Interviewer: The target is mycothiol acetyltransferase from Microbacterium, possibly a single domain of it. Its sequence is: MIIRHAHPDDLPGINAVHEACGRSPWDSRVLDEDPDHCVVVAVVDDTIVGAGKTHHQMDAVAPAPAGYYLGGVSVHPDHRRRGIGHALTRARIDWIWQRSDTVLYFTDDHNVASQRMHAGFGFEEIARAPALLDARADGEYLVLFRAQHPKG
The binder is a minibinder of 74 residues, and it starts as: MKRFRVIDSDGDEWLVTSERGDATMRIIDDELILYNADGNWLAAIEVRNAPSEKVYRIRDPRSGTIYDVVKRRL

Computed backbone of the complex, before any changes:
């Protein structure tokens, strides 16, 4: 397995993973060159089996601060429980550390698996809301988390 | 042409070659992690059960520098 930066030619493979996860496809512009945007893929036997990206929020929209957010992570169902989600998250956090002392993410309050995985990176809850940025909760709340760079 | 190497926990050699770019490699939690000269993350490769002689071609998204990473049995 290799985790690497995405290339524009990866889009069909990425969207095959999203479809297998029941998620909407990405637009090709997600893979455009952008110094404030990171997209990574997990590859097993030349097949894309996972993808994740970041989001740079320029302005605070209370309670969500401005800063770098982890976006969604998709891992193909047949490749789960191999630490692929953790590896994709580490790669994006390492990328963010070059640009910021904080990393942000949010998820539904009932998504215990995501919250448990991210807790290993030092994420702590800082807010709850029925909506954050452009997202709305599936359940009652989205929970907003922040991790700090361990030492600068 | 630049060449860098590291030995994994199984004693196998990992070779990185690049036409002009410097690199750093680390092995953390059974992954070989590749960084460019500025310390930016480029890739992570699972070292256990990795096939020998497979070439992983890694592009630095900022500079366009290409790194070839291969596992070699010594």
């Amino acid at each position: 397995m290799i985790i690497r930066h995405a290339h524009p030619d990866d889009l069909p493979g990425i969207n095959a993973v999203h479809e297998a996860c029941g998620r909407s496809p990405w637009d090709s512009r997600v893979l455009d060159e952008d110094p404030d945007h990171c997209v990574v893929v997990a590859v097993v036997d030349d097949t894309i089996v996972g993808a994740g990206k970041t989001h740079h929020q320029m302005d605070a929209v209370a309670p969500a601060p401005a800063g770098y957010y982890l976006g969604g992570v998709s891992v193909h169902p047949d490749h789960r429980r191999r630490g692929i989600g953790h590896a994709l998250t580490r790669a994006r956090i390492d990328w963010i550390w070059q640009r910021s002392d904080t990393v942000l993410y949010f998820t539904d309050d009932h998504n215990v698996a995501s919250q448990r995985m991210h807790a290993g990176f030092g994420f702590e809850e800082i807010a709850r809301a029925p909506a954050l940025l452009d997202a709305r909760a599936d359940g009652e709340y989205l929970v907003l988390f922040r991790a700090q760079h361990p030492k600068g | 042409m630049k060449r860098f190497r590291v030995i994994d926990s199984d004693g196998d050699e990992w070779l990185v070659t690049s036409e002009r770019g410097d690199a750093t490699m680390r092995i953390i939690d059974d992954e070989l992690i590749l960084y460019n000269a500025d310390g930016n993350w480029l890739a992570a490769i699972e070292v256990r059960n990795a096939p020998s002689e497979k070439v992983y071609r890694i592009r630095d998204p900022r500079s366009g520098t290409i790194y070839d990473v291969v596992k070699r049995r010594l």
Everything we discuss, structures and outcomes alike, is computed by a structure prediction model rather than measured, so real binding could turn out differently. The first step makes two substitutions, V16A and N49T. What do the old residues do?

Designer: V16 is on the binder's second strand and N49 is in a loop, and neither has a steady contact with the target. With both changes in place, the modelled interaction gets stronger, so this version becomes the parent. A16 still touches nothing on the target, while T49 now grazes the target's M1. That small contact may help, but the two substitutions come together and neither can be given the credit.

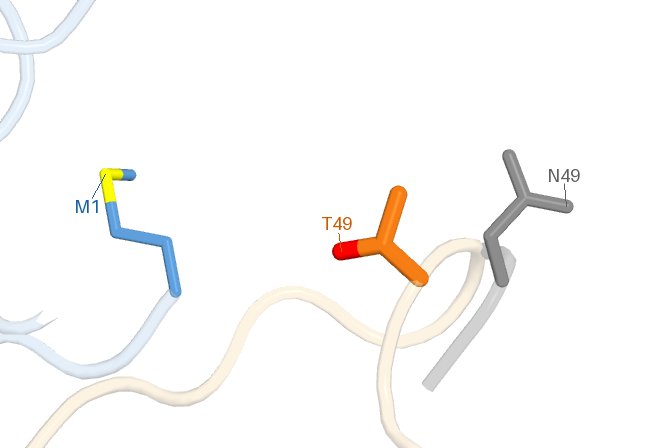
Close-up of N49T, with the old side chain in gray, the new one in orange and the target's M1 in blue. Each close-up shows one of several predicted models, with close polar atoms joined by dashes; the description keeps to bonds found in a majority of the models.

Interviewer: The next step stays in that loop with A50I. Does A50 touch the target?

Designer: Not steadily. It is a small residue beside T49, and isoleucine gives it a much larger greasy side chain. The modelled interaction gets weaker, and the parent stays as it is. Oddly, I50 does gain a contact, resting against the target's I2. Two greasy side chains meeting would normally be welcome, so the contacts don't explain this result.

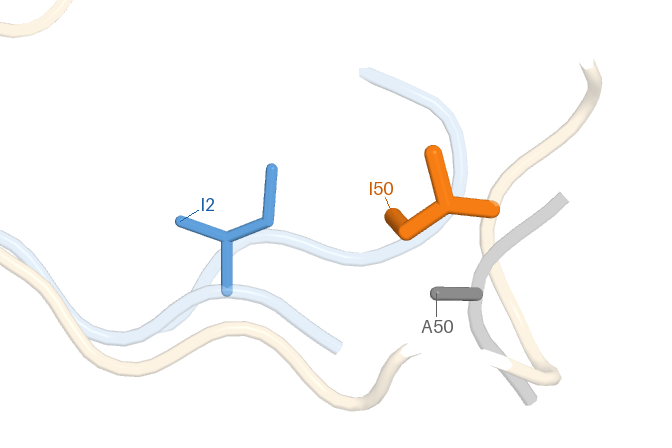
Close-up of A50I, with the target's I2.

Interviewer: Now N40E, in a different loop. What is N40 doing in the parent?

Designer: It only brushes the target's Q98. Glutamate is a little longer and brings a negative charge. The modelled interaction stays about level, so the parent is kept. E40 sits more fully against Q98 and forms a salt bridge with R99, a sensible pairing of opposite charges. The prediction shows no net gain from it, perhaps because a charge gives up favorable contact with water when it pairs.

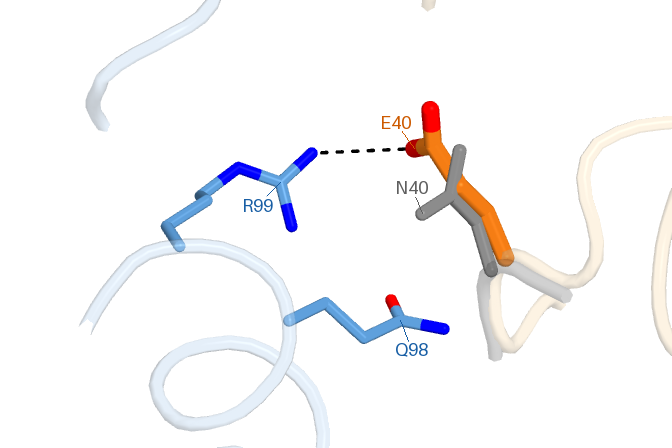
Close-up of N40E, with the target's Q98 and R99.

Interviewer: The following step has three substitutions around the same turn: D38S, G39H and L42H. What is there beforehand?

Designer: D38, in the loop, has no steady contact. G39, next to it, lightly touches the target's Q98. L42, at the start of the fifth strand, lightly touches R4 and H5. After the three changes the modelled interaction gets far weaker, and the parent stays. The model no longer places the binder reliably, so there are no new contacts to read. Swapping greasy L42 for a polar ring may contribute, but this step can't separate the three.

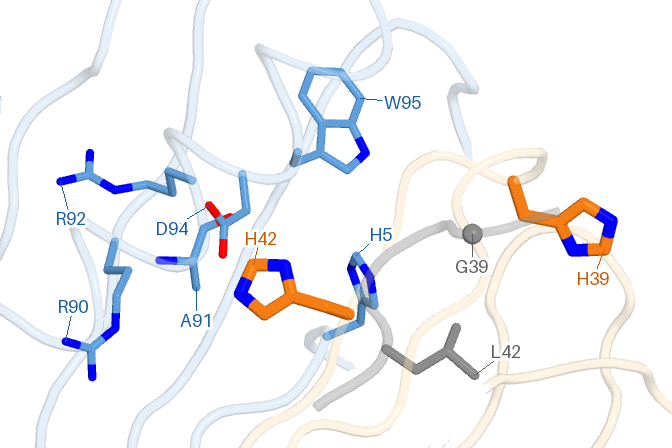
Close-up of L42H and G39H laid onto the earlier design's pose, with target residues including H5, R90, D94 and W95.

Interviewer: D38S comes up again, this time with A44P. What does A44 contribute?

Designer: A44 is on the fifth strand, and its backbone hydrogen-bonds with the backbone of the target's I3, so the binder's strand runs along a strand of the target. D38 still touches nothing steadily. With both substitutions, the modelled interaction becomes far weaker and the parent is unchanged. Again the predicted placement is too uncertain to give contacts. Proline is a poor fit for paired strands, which makes it the likelier cause, though D38S changes at the same time.

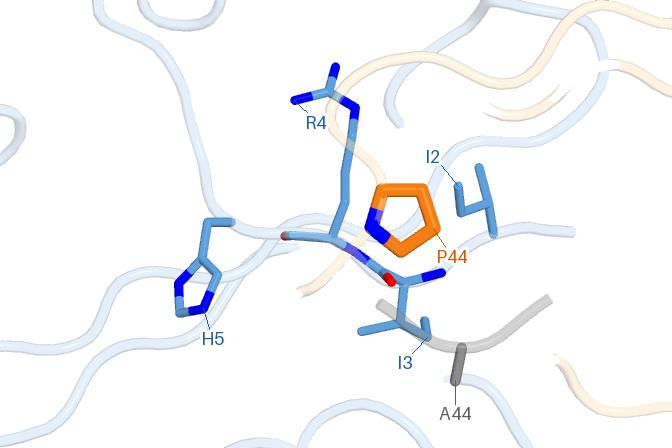
Close-up of A44P laid onto the earlier design's pose, with the target's I2, I3, R4 and H5.

Interviewer: Staying on that strand, the next step pairs A43K with I45A. What do those two residues touch?

Designer: A43 lies against the target's R4, and I45 against I2. The step puts a long, positive side chain at the first position and trims the second to a stub. The modelled interaction weakens drastically, so the parent carries on. No dependable pose comes out. Lysine would bring positive charge towards R4, and alanine would give up most of the greasy surface facing I2. Either could do harm, and the step doesn't say which matters more.

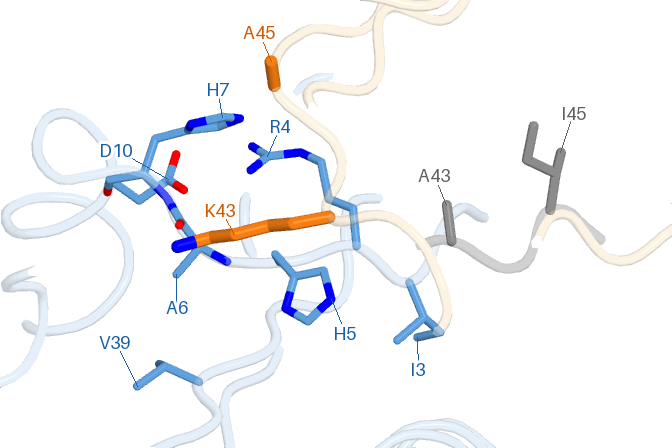
Close-up of A43K and I45A laid onto the earlier design's pose, with target residues including I3, R4 and H5.

Interviewer: Next are two charged positions, E31Q and K54R. What are their roles?

Designer: E31, on the fourth strand, makes a salt bridge with the target's R90. K54, in a loop, makes one with D46. So one substitution removes a charge and the other keeps it. The modelled interaction hardly moves, and the parent is retained. Q31 merely skims A87 and R90, while R54 bridges both D45 and D46. A loss at one site may be offset by a gain at the other, but both effects could also be small.

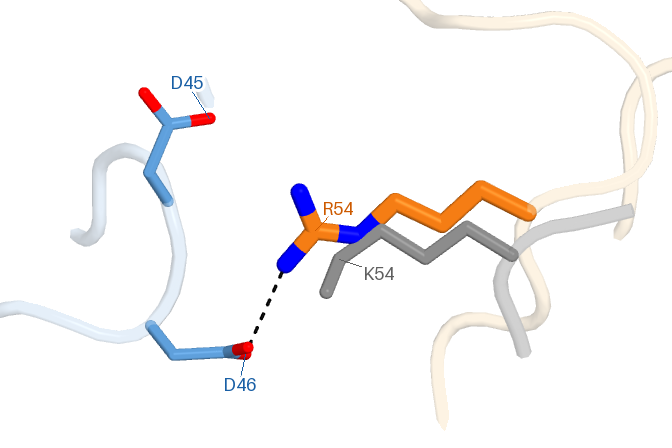
Close-up of K54R, with the target's D45 and D46.

Interviewer: L42F is tried alone. What would phenylalanine be replacing?

Designer: A leucine that makes only light contact with the target's R4 and H5. Both side chains are greasy, but phenylalanine carries a bulky, flat ring. The modelled interaction gets far weaker, and the parent stays in place. The model loses confidence in where the binder sits, so no new contacts can be described. As this is a single substitution, the effect belongs to position 42. Greasiness alone evidently isn't enough there, and the ring's size or shape may be the problem.

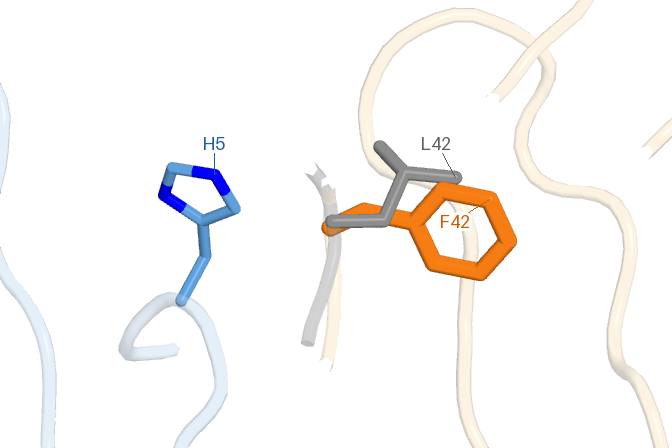
Close-up of L42F, with the target's H5.

Interviewer: The next step is broader: W41Q, T49W and I58W. What do those residues hold?

Designer: W41, in the loop before the fifth strand, has the widest contact of the three. It lies against the target's I3, R4, H5, V40 and A91, and its backbone hydrogen-bonds to H5. T49 grazes M1, and I58, on the sixth strand, rests on I2. Changing all three leaves the modelled interaction far weaker, and the parent is kept. The pose is no longer trustworthy. Glutamine can't replace the broad aromatic surface of W41, which is a plausible cause, but the two added tryptophans may also do damage.

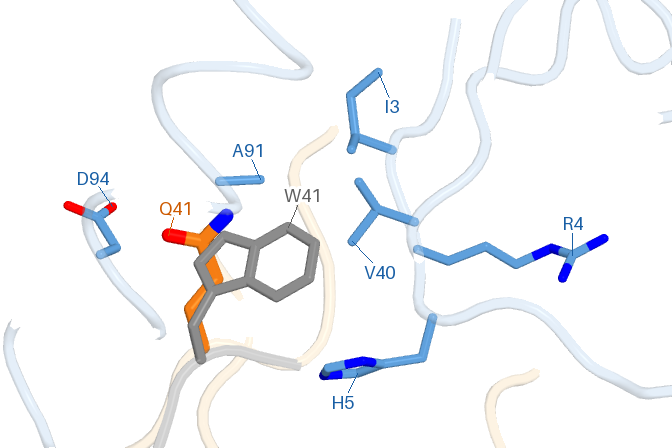
Close-up of W41Q laid onto the earlier design's pose, with the target's I3, R4, H5, V40, A91 and D94.

Interviewer: D38 returns, now as D38N by itself. What changes chemically?

Designer: The side chain keeps nearly the same size and loses its negative charge. D38 has no steady contact with the target. The modelled interaction is essentially unchanged, so the parent remains. N38 doesn't reach the target either, which fits the flat result: the charge at this position seems to matter little.

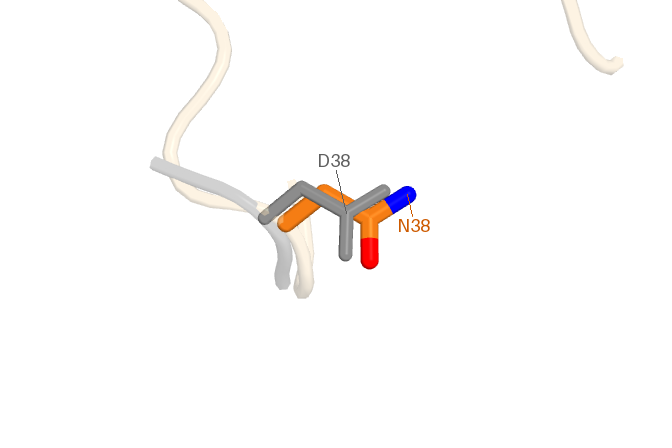
Close-up of D38N, where no target residue is close enough to be drawn.

Interviewer: Then come three together: A23V, I28E and S52Y. Do any of the old residues touch the target?

Designer: None does so steadily. A23 and S52 are in loops, and I28 is on the third strand. With the three substitutions the modelled interaction gets stronger, and this version becomes the new parent. V23 and Y52 still have no steady contact. E28 forms a salt bridge with the target's R90, where D29 and E31 already supply negative charge. That new bridge is the only visible gain at the interface, so it is a reasonable explanation, but the other two aren't ruled out.

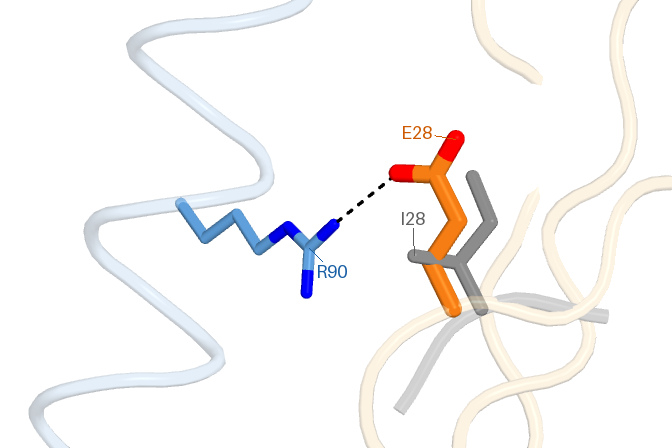
Close-up of I28E, with the target's R90.

Interviewer: Back to the fifth strand, with L42Y and A44Q. What is at stake?

Designer: L42 has its light contact with the target's R4 and H5, and A44 has its backbone pairing with I3. The step introduces a polar aromatic ring and a longer polar side chain. The modelled interaction becomes far weaker, and the parent holds. Once more no reliable placement emerges. Tyrosine brings a large ring to position 42, as phenylalanine does, so it may account for much of the loss. What A44Q does on its own remains unknown.

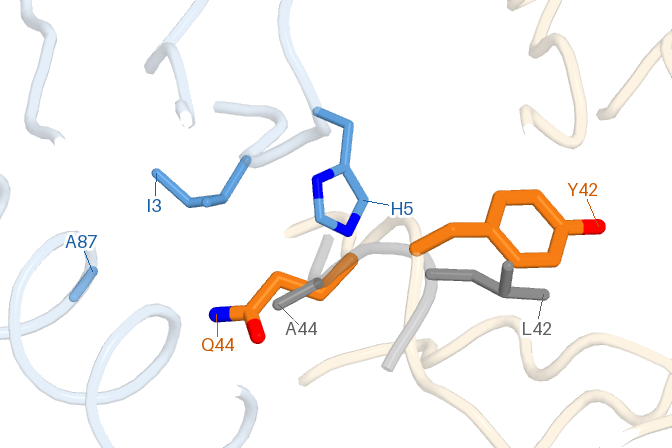
Close-up of A44Q and L42Y, with the target's I3, H5 and A87.

Interviewer: E31 is revisited alone, as E31F. That gives up a salt bridge, doesn't it?

Designer: Yes, the one with the target's R90, in exchange for a greasy aromatic ring. The modelled interaction gets stronger, and E31F joins the parent. F31 now lies against M1 and A87, two greasy residues. R90 still has E28 and D29 as partners, so a third negative charge is probably worth less than good greasy contact. Because nothing else changes, the gain belongs to this substitution.

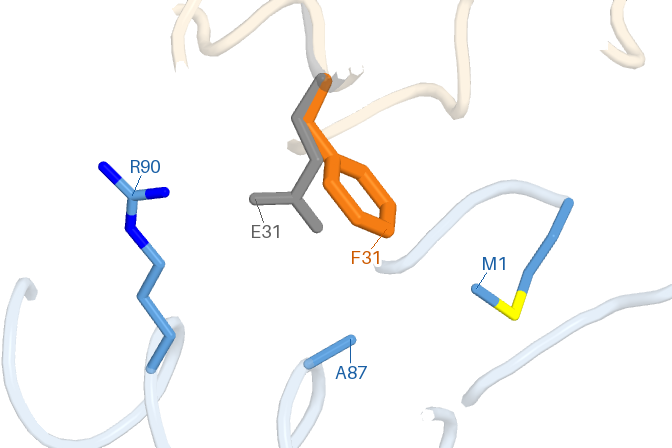
Close-up of E31F, with the target's M1, A87 and R90.

Interviewer: Next, D29E with N40T. What do the old residues do in this parent?

Designer: D29, in a loop, has a salt bridge with the target's R90, and N40 now hydrogen-bonds to R99. One substitution lengthens an acid, and the other swaps one small polar side chain for another. The modelled interaction comes out about the same, and the parent doesn't change. E29 keeps the bridge to R90. T40 loses the hydrogen bond and lightly touches W95, Q98 and R99 instead. Nearby, A44 gains contact with I3 while A43 loses its contact with R4. These small exchanges may simply balance.

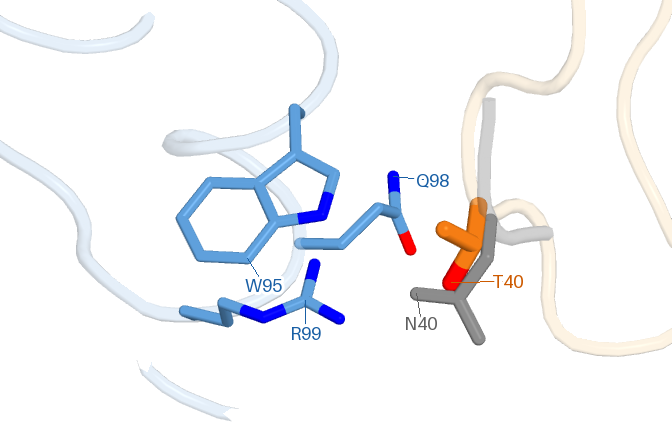
Close-up of N40T, with the target's W95, Q98 and R99.

Interviewer: And F4K, G39D and R57E?

Designer: F4 and R57, on the first and sixth strands, have no steady contact with the target, and G39 just touches Q98. The modelled interaction barely shifts, so the parent is kept. K4 and E57 remain clear of the target. D39 hydrogen-bonds to Q98 through its backbone, and E28 lies more closely against R90. Those modest gains bring no predicted benefit, and the contacts don't show why.

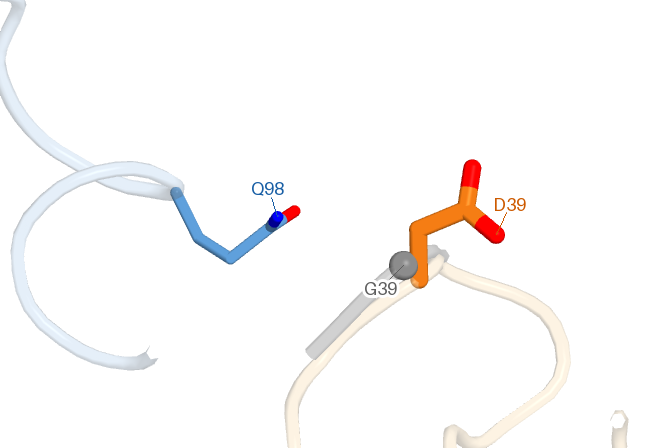
Close-up of G39D, with the target's Q98.

Interviewer: Now E28I, F31E and Y52S. What do these three do in the parent?

Designer: E28 bridges to the target's R90, F31 lies against M1 and A87, and Y52 has no steady contact. All three return to the residues of the starting design. The modelled interaction gets weaker, and the parent stands. E31 recovers a salt bridge with R90, but I28 only grazes that arginine, and S52 touches nothing. The lost greasy contact at position 31 is a likely part of the cost, in line with E31F on its own, though the other two may share in it.

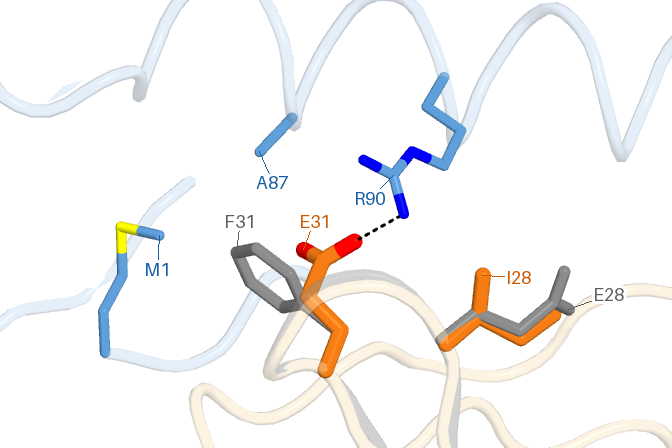
Close-up of F31E and E28I, with the target's M1, A87 and R90.

Interviewer: So which design is best overall?

Designer: The parent as it stands, carrying V16A, N49T, A23V, I28E, S52Y and E31F. Its modelled interaction is far stronger than the starting design's, and its predicted pose is confident. The sequence is: MKRFRVIDSDGDEWLATSERGDVTMRIEDDFLILYNADGNWLAAIEVRTAPYEKVYRIRDPRSGTIYDVVKRRL

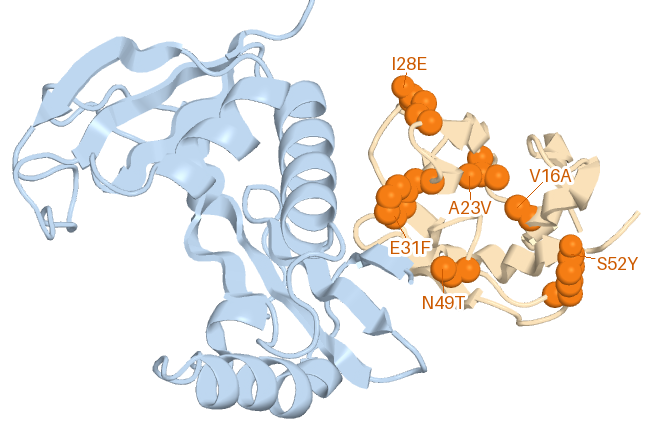
The whole complex, with the target in pale blue, the binder in pale orange and the side chains that differ from the start as orange spheres.

Interviewer: What does this target want from a binder?

Designer: The predictions favor a fifth strand that pairs with the target's edge, through the backbones of A44 with I3 and E46 with M1. Beside it, W41 offers a broad aromatic surface to I3, R4, H5, V40, A91 and D94. I45, Y56 and I58 give I2 greasy company. Changes at 41, 43, 44, 45 and 58 all appear in failed combinations, so keeping those residues is prudent, though none is tested alone. Position 42 is clearer: phenylalanine fails by itself, and histidine and tyrosine fail in company, so leucine is the safe choice.

Around R90, negative charge at 28 and 29 suits the arginine, and aspartate or glutamate seems to serve at 29. Position 31 prefers a greasy ring against M1 and A87. A positive residue at 54 suits the acidic D46. At 49, threonine's side chain hydrogen-bonds to the backbone of M1 in the best design, while tryptophan appears only in a failed combination.

Interviewer: And what should a designer avoid?

Designer: Rings at 42, and isoleucine at 50 even though it finds a contact. It's also wise to avoid proline in the pairing strand and lysine facing R4, with the caution that each is tried only alongside another change. Position 40 is forgiving, and an added salt bridge there brings no predicted gain. One loose end is R62, which sits near the target's R99 with the same charge. No step changes it, so whether a neutral or acidic residue would do better is an open question.